The binder covers a largely hydrophobic surface of beta strands, bordered by loops, on proteasome assembly chaperone 3 from Diptera. The binder is a nanobody, which meets this surface with its three variable loops (CDR1, CDR2 and CDR3) and part of its framework. All structures and binding effects here are computed, and would need confirming by experiment.

Target sequence: MYNIRVLKMKDSVLLYIGQDKAESFDEMAVAMPNANNASEVIGTTIIGPPDGSGAQDLAQRLAKKLKKQVYLSLGSSVPNDRIVRPSIEKKIFDDIKNNIECF

Starting nanobody: EVQLVESGGGVVQPGGSLRLSCAASGSTSGAIVSAWYRQAPGKQRELVALILRAGVTMSADSVKGRFTISRVNAKDTVYLQMNSLRPEDTALYYCYMDYMTSSSASNYWGQGTLVTVSS

A model of the two together, with the target as the first chain:
């Protein structure tokens, strides 16, 4: 079971995705929309190997969707496979769609 | 270009305290993320604590309750208060800062300050 924890800040949001018992600093990325072209985003990896689990790519897609700076923390239990990972990502974007005020 | 200068490392007995400082020079804005990492001999570099521009902090489980990261935005200075030090905290401690603007991202590392915990 994977949980999404959201910390809304003044001009940004922190998302943590992991299992209930696993809160870790395994990977963290940050992304931000380009002020001159909102369809573009800039991202970088803070913790972990660049593109190791796709955290930077996910942070960029989230920043584009939310139109704000996003810090994304992925727990070590979050897989980067072709089956489970897409369902986790779908849940994140569904939660944004259904609860935009919390982001 | 930003340069990070760490200070405050040294030799301390178990149970002691140290305060590390990291001063950023050449920056025009505050870092979006500031952090302390450490690397013990023969081990991989690991995150110790980080602080976001908004003031939110996170710490590794191994140091929770003992280490506190803080920042003075007006001075571009980040601190790590290390209390109840243990021999396993012995490491080279690195300051890290990430500067992201609406058009670019860059990150910087200090050269490290050595902390030795031994009797």
């Amino acid at each position: 079971m994977y949980n999404i924890r959201v910390l809304k800040m003044k001009d940004s949001v922190l998302l943590y995705i992991g299992q209930d018992k696993a809160e870790s600093f395994d990977e963290m990325a940050v992304a931000m929309p380009n002020a001159n072209n909102a369809s573009e985003v800039i991202g970088t990896t803070i913790i972990g190997p660049p593109d190791g689990s796709g955290a930077q790519d996910l942070a960029q897609r989230l920043a584009k969707k939310l139109k704000k700076q996003v810090y994304l923390s992925l727990g070590s239990s979050v897989p980067n496979d072709r089956i489970v990972r897409p369902s986790i990502e779908k849940k994140i974007f569904d939660d944004i769609k259904n609860n935009i005020e919390c982001f | 270009e930003v340069q990070l200068v760490e200070s405050g490392g040294g030799v301390v007995q178990p149970g002691g305290s140290l305060r590390l400082s990291c001063a950023a020079s050449g920056s025009t804005s505050g870092a979006i993320v500031s952090a302390w990492y450490r690397q013990a001999p023969g081990k991989q570099r690991e995150l110790v604590a980080l602080i976001l521009r908004a003031g939110v902090t996170m710490s590794a489980d191994s140091v929770k309750g003992r280490f506190t990261i803080s920042r003075v935005n007006a001075k571009d200075t980040v601190y790590l208060q290390m209390n109840s030090l243990r021999p396993e905290d012995t490491a080279l401690y690195y300051c890290y800062m990430d500067y992201m603007t609406s058009s670019s991202a860059s990150n910087y590392w200090g050269q490290g300050t050595l902390v030795t915990v031994s009797s």

Numbering runs sequentially along each chain and follows no antibody scheme. Mutations are always in the binder. Each mutant is made from, and compared with, the working design: the best so far, initially the starting nanobody.

Q: What do Leu50Ile and Ser59Phe, both in CDR2, do?

A: Predicted binding is essentially unchanged, and neither is kept. Leu50 grazes target Met28 and Ile47, whereas isoleucine settles against Ile47. Phenylalanine at 59 only skims target Phe25, as serine does, so the added ring appears to bury little.

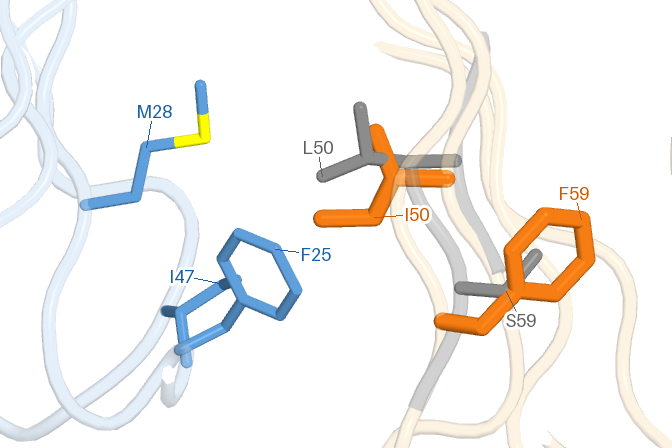
Leu50Ile and Ser59Phe, with old side chains gray and new ones orange, beside target Phe25, Met28 and Ile47 in blue. Throughout, dashed lines are the polar contacts of just the one model drawn; only those that persist from model to model count as bonds in the text.

Q: How does Ser59Arg fare with the CDR3 mutations Ser102Gly and Asn107Tyr?

A: Predicted binding is weaker, so the working design stands. Originally, Ser102 rests on target Ala35, while Ser59 and Asn107 brush target Phe25 and Thr44, respectively. The mutant cannot be placed reliably, so its contacts offer no explanation.

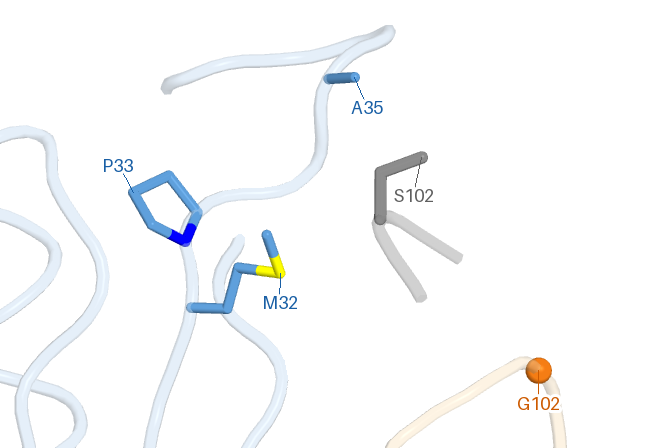
Ser102Gly overlaid on the earlier design's pose, near target Met32, Pro33 and Ala35.

Q: What follows from Ser59Ile plus Asp98Trp and Met100Ala in CDR3?

A: The mutant underperforms in silico and is dropped. Asp98 lies against target Ile46, and Met100 spans target Val30, Ala31, Met32, Ile42, Gly43 and Thr44. Alanine might leave that patch uncovered and tryptophan might crowd its surroundings, but there is no dependable pose to check.

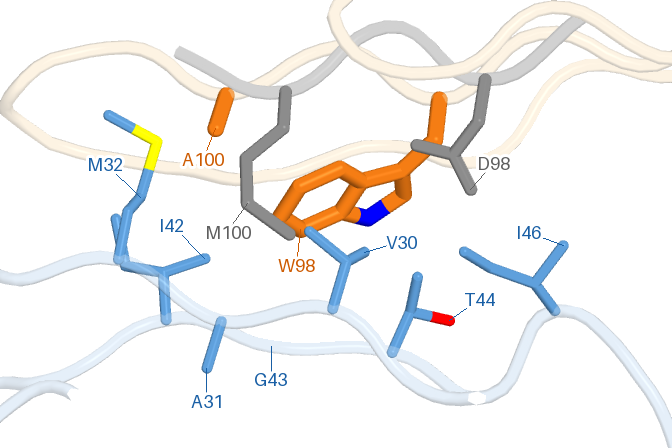
Met100Ala and Asp98Trp with target Val30, Met32, Ile42 and Ile46.

Q: What about Val33Ile in CDR1 with Ser103Asp and Ser104Asn in CDR3?

A: Predicted binding is reduced, and none carries forward. Val33 sits against target Ile46 and Tyr71, and both serines lie at the fringe of target Ile42. Room at 33 may be limited, although the mutant's placement is too uncertain to tell.

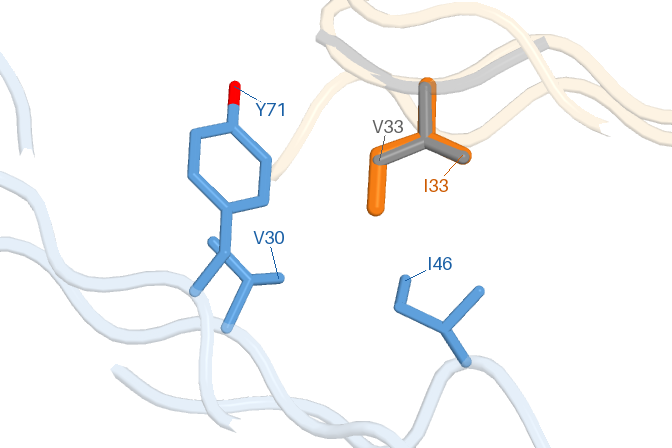
Val33Ile superimposed on the earlier pose, with target Val30, Ile46 and Tyr71.

Q: How does Ile32Val in CDR1 combine with Ser103Tyr?

A: Predicted binding is about the same, and the working design stays. Valine keeps the backbone hydrogen bond to target Tyr71 but loses isoleucine's contact with target Val30. Tyrosine exchanges serine's faint contact with target Ile42 for packing against target Asn36. The effects may cancel, or both may be small.

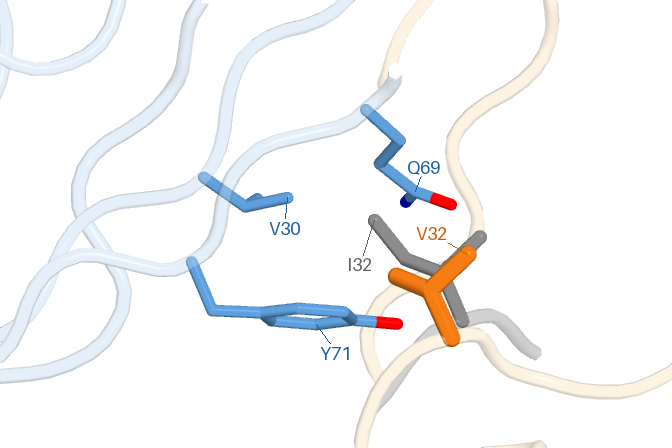
Ile32Val beside target Val30, Gln69 and Tyr71.

Q: What happens when Ser103Tyr is paired with Asn107Lys?

A: Predicted binding is stronger, and this becomes the working design. Asn107 scarcely reaches target Thr44, but lysine hydrogen-bonds to it and to the backbone of target Thr45. Tyr103 adds light contact with target Asn34 and Asn36. A long, flexible hydrogen-bond donor plausibly suits the polar groups of that strand, though neither mutation is tested alone.

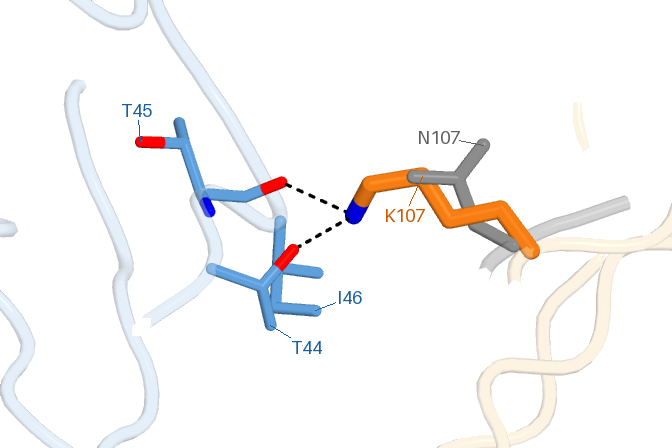
Asn107Lys beside target Thr44, Thr45 and Ile46.

Q: What is the effect of Met58Gln in CDR2 with Thr101Ile and Tyr103Arg in CDR3?

A: This is expected to be a much weaker binder and is discarded. Met58 nestles against target Phe25 and Met28, while binder Thr101 and Tyr103 make only glancing contacts. Polar glutamine may suit those greasy partners poorly, but no trustworthy pose emerges to confirm it.

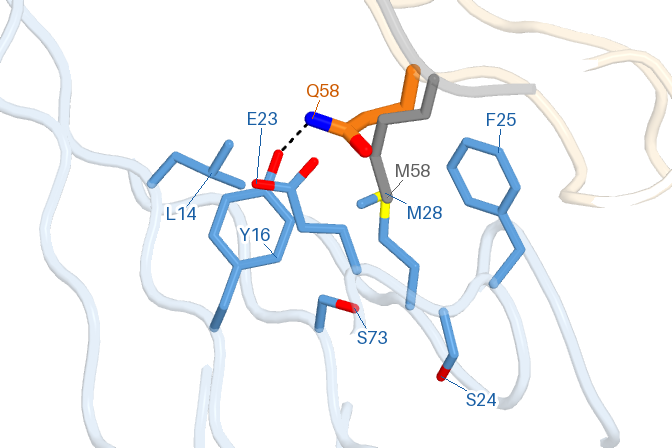
Met58Gln among target Leu14, Tyr16, Phe25 and Met28.

Q: How do Ser102Asp, Tyr103His and Ala105Ile, all in CDR3, perform?

A: They underperform in silico and are not kept. His103 gains a hydrogen bond to target Asn36, and Ile105 extends alanine's contact with target Thr44 to Met32, Ile42 and Gly43. However, position 102 loosens from target Asn34, binder Asp98 from target Ile46, and binder Met100 from target Val30 and Ala31. The gains may come at the cost of how the whole loop sits.

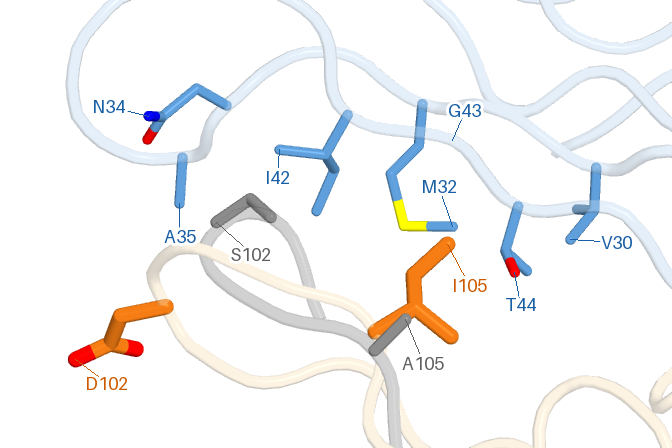
Ala105Ile and Ser102Asp with target Met32, Asn34, Ile42 and Thr44.

Q: What do Met100Phe and Tyr103Ile do together?

A: Predicted binding is far weaker, leaving the working design in place. Flexible Met100 fits across the target strands bearing Val30 and Ile42, and Tyr103 brushes the neighbouring loop. A rigid ring at 100 may fit less readily, but the mutant has no reliable pose.

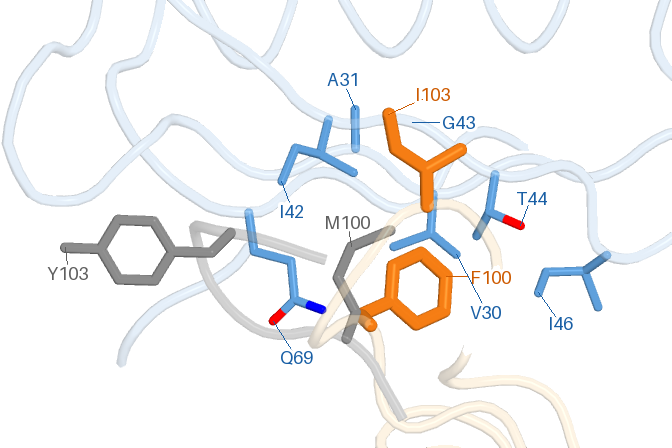
Met100Phe and Tyr103Ile overlaid on the earlier pose, near target Val30, Ile42 and Thr44.

Q: How does a mutant with Ile32Arg and Ser59Tyr compare?

A: Its predicted binding is reduced, and it is set aside. Arginine reaches target Met32 and hydrogen-bonds to target Gln69, but gives up isoleucine's contact with Val30 and backbone bond to Tyr71. Position 59 still only skims target Phe25. Binder Tyr103 gains target Ala35, while binder Asp98 loses its packing against target Ile46. The new contacts apparently do not repay the lost ones.

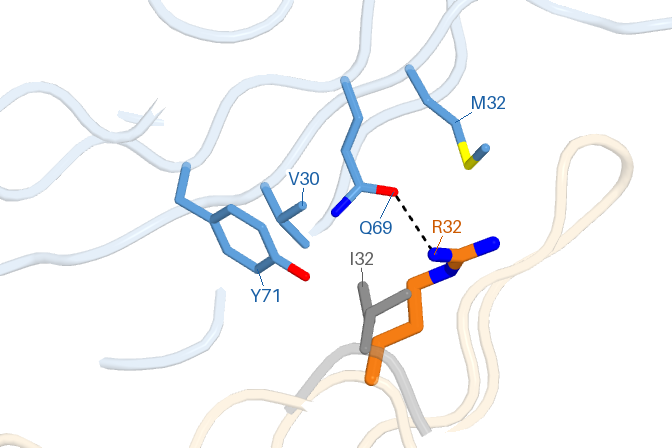
Ile32Arg with target Val30, Met32, Gln69 and Tyr71.

Q: What results from Leu52Phe and Val56Gln in CDR2, along with Thr101Lys?

A: Predicted binding is sharply reduced, and none is retained. Leu52 leans on target Tyr71 and Val56 on target Leu7 and Met9, while Thr101 grazes target Met32 and Ile42. Added bulk, polarity or charge could each disturb these mostly nonpolar contacts; without a credible pose, the cause stays open.

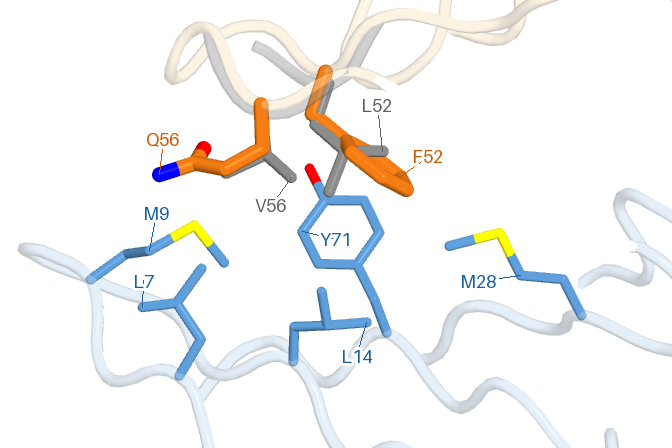
Leu52Phe and Val56Gln superimposed on the earlier pose, with target Leu7, Met9 and Tyr71.

Q: What about Leu50Val and Arg53Tyr in CDR2, with Tyr103Leu?

A: The mutant underperforms badly in silico and is dropped. The original residues make only slight contacts: Leu50 with target Met28 and Ile47, Arg53 with target Tyr71, and Tyr103 around target Asn36. These do not explain so large a loss, and the mutant's own placement is uncertain.

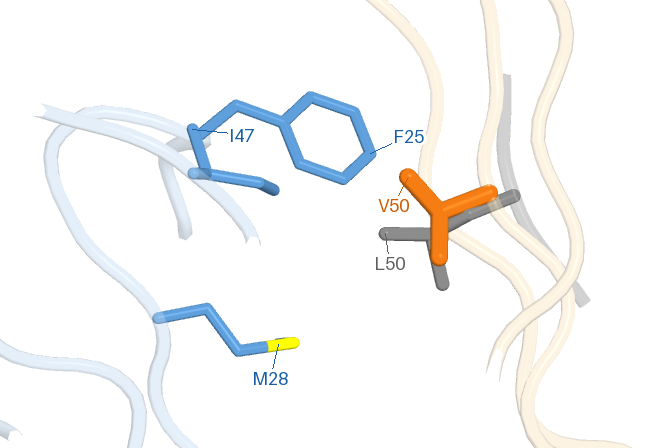
Leu50Val near target Phe25, Met28 and Ile47.

Q: How do Ile32Val, Arg53Glu and Met100Leu fare?

A: Predicted binding is improved, and all three enter the working design. Val32 trades packing against target Val30 for Tyr71 and keeps its backbone bond, while position 53 stays marginal. Leu100 covers methionine's patch except target Thr44, and binder Asp98 eases off target Ile46. Leucine may fill the site with less flexibility to lose, but the contacts do not clearly explain the gain.

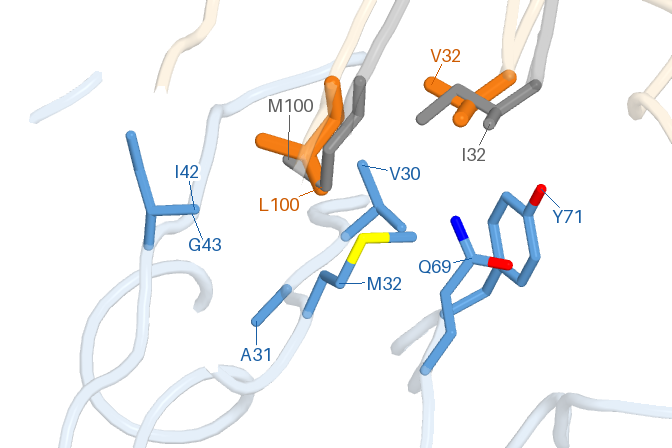
Met100Leu and Ile32Val with target Val30, Met32, Ile42 and Tyr71.

Q: What happens with Ser29Leu in CDR1, Leu100Met and Lys107Ser?

A: Predicted binding is weaker, so the working design holds. Position 29 makes no lasting contact either way. Methionine regains target Thr44 and binder Val33 gains target Tyr71, but serine loses lysine's hydrogen bonds to target Thr44 and Thr45. This fits a useful role for those bonds without isolating it.

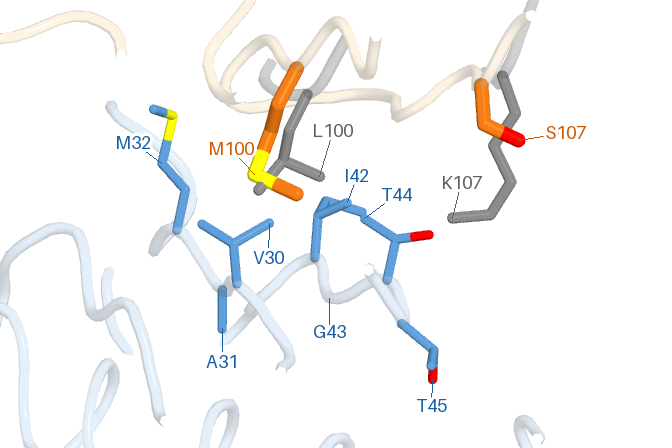
Leu100Met and Lys107Ser with target Val30, Ile42, Thr44 and Thr45.

Q: What is the effect of Val33Ala, Ala54Gly in CDR2, and Ser104Tyr?

A: The mutant outperforms the working design in silico and replaces it. Ala33 still meets target Ile46, Gly54 draws back from target Met9, and Tyr104, like serine, only grazes target Ile42. Binder Leu50 now presses against target Met28. Smaller side chains may let the binder settle closer, although no single mutation can be credited.

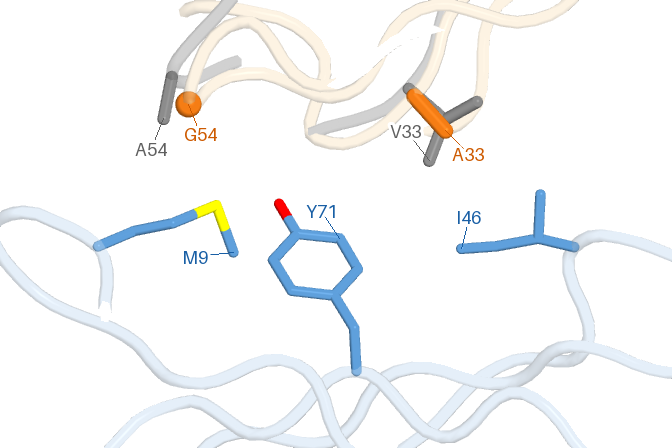
Val33Ala and Ala54Gly with target Met9, Ile46 and Tyr71.

Q: How do Leu52Val, Leu100Ile and Ser102Leu perform?

A: Predicted binding is roughly unchanged, and they are not adopted. Position 52 keeps target Tyr71 and swaps Met28 for Met9, position 100 swaps target Gly43 for Thr44, and Leu102 firms up contact with target Asn34. Binder Glu53 gains hydrogen bonds to target Gln69 and Tyr71, while binder Leu50 loses target Met28. These look like even trades.

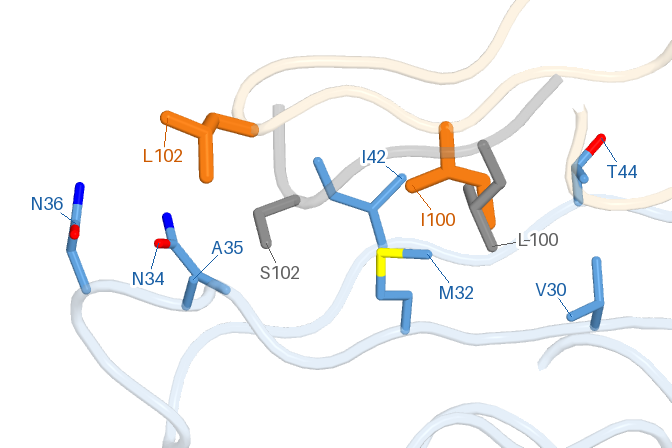
Leu100Ile and Ser102Leu with target Val30, Met32, Asn34 and Thr44.

Q: What follows from Val32Thr, Leu100Met and Tyr103Ser?

A: The result is expected to be a weaker binder and is not kept. Threonine retains the backbone bond to target Tyr71 but loses valine's packing there. Methionine covers the same residues as leucine, and serine loses tyrosine's light contact with target Asn34 and Asn36. Thinner packing may contribute, though the mutations cannot be separated.

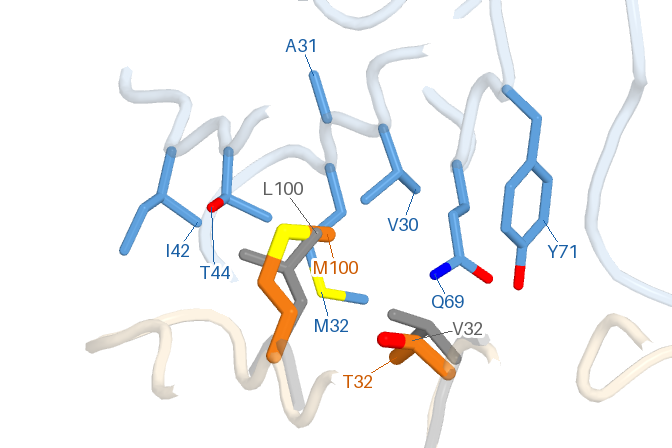
Leu100Met and Val32Thr with target Val30, Met32, Ile42 and Tyr71.

Q: What do Ala33Ile, Gly54Thr and Asp98Glu do?

A: Predicted binding is much weaker, and the working design stands. Ile33 still meets target Ile46, and Thr54 closes on target Met9. Glu98 turns slight contacts into packing against target Ile46 and a hydrogen bond to Thr44. Meanwhile, binder Lys107 loses its bond to that threonine, and binder Leu50 and Leu100 lose target Met28 and Gly43, respectively. The larger side chains may together prop the surfaces apart.

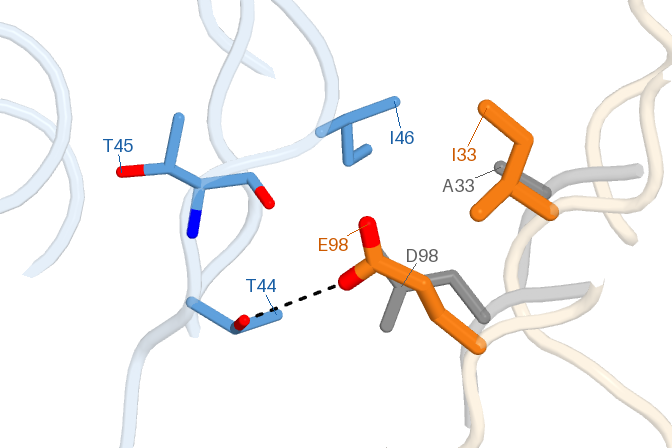
Asp98Glu and Ala33Ile beside target Thr44, Thr45 and Ile46.

Q: How does Leu52Ala combine with Ser102Gly?

A: The pair underperforms in silico and is dropped. Alanine keeps target Tyr71 but loses Met28, while glycine replaces serine's glancing contacts with a backbone hydrogen bond to target Asn34. Further hydrogen bonds appear elsewhere, yet binder Val32, Leu47 and Leu50 lose packing against target Tyr71, Phe25 and Met28, respectively. The hydrophobic losses seem to outweigh the gains.

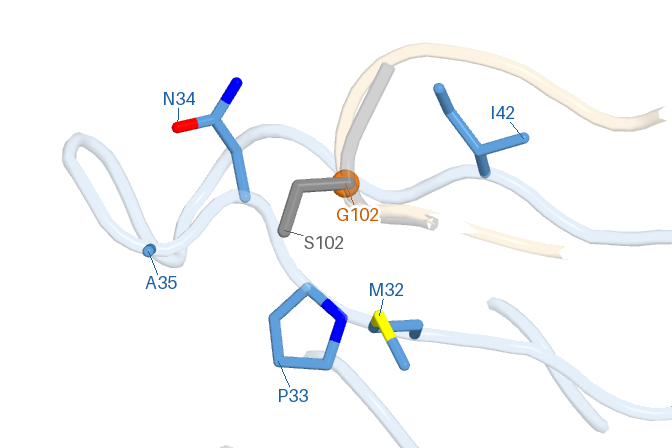
Ser102Gly near target Met32, Pro33, Asn34 and Ala35.

The best design overall carries Ile32Val, Val33Ala, Arg53Glu, Ala54Gly, Met100Leu, Ser103Tyr, Ser104Tyr and Asn107Lys. Its predicted binding is far stronger than the starting nanobody's, with moderate confidence in the modelled interface.

Final sequence: EVQLVESGGGVVQPGGSLRLSCAASGSTSGAVASAWYRQAPGKQRELVALILEGGVTMSADSVKGRFTISRVNAKDTVYLQMNSLRPEDTALYYCYMDYLTSYYASKYWGQGTLVTVSS

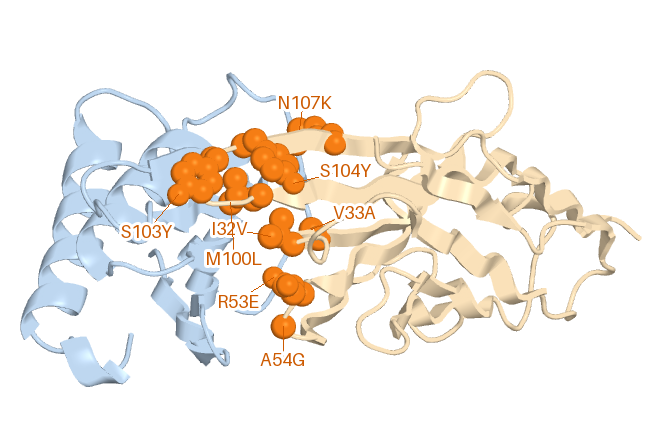
The final complex, with the target pale blue, the binder pale orange and side chains that differ from the start as orange spheres.

For this target, the predictions favor close hydrophobic coverage by modestly sized side chains. Binder Leu47, Met58 and Ala60 gather around target Phe25; binder Leu50 and Leu52 cover target Met28, Ile46 and Tyr71; and binder Val56 meets target Leu14. Binder position 100 suits a medium-sized nonpolar side chain, such as leucine, across target Val30, Met32 and Ile42. The favored binder also has valine at 32, backbone-bonded to target Tyr71, small residues at 33 and 54, tyrosine at 103, and lysine at 107 to hydrogen-bond with target Thr44 and Thr45.

Because the mutations come in groups, these preferences are inferences. The predictions discourage enlarging binder positions 33 and 98, putting alanine or an aromatic ring at 52 or 100, and placing polar residues at 32, 56 or 58. They also tend to disfavor a new hydrogen bond that costs the binder its existing hydrophobic fit.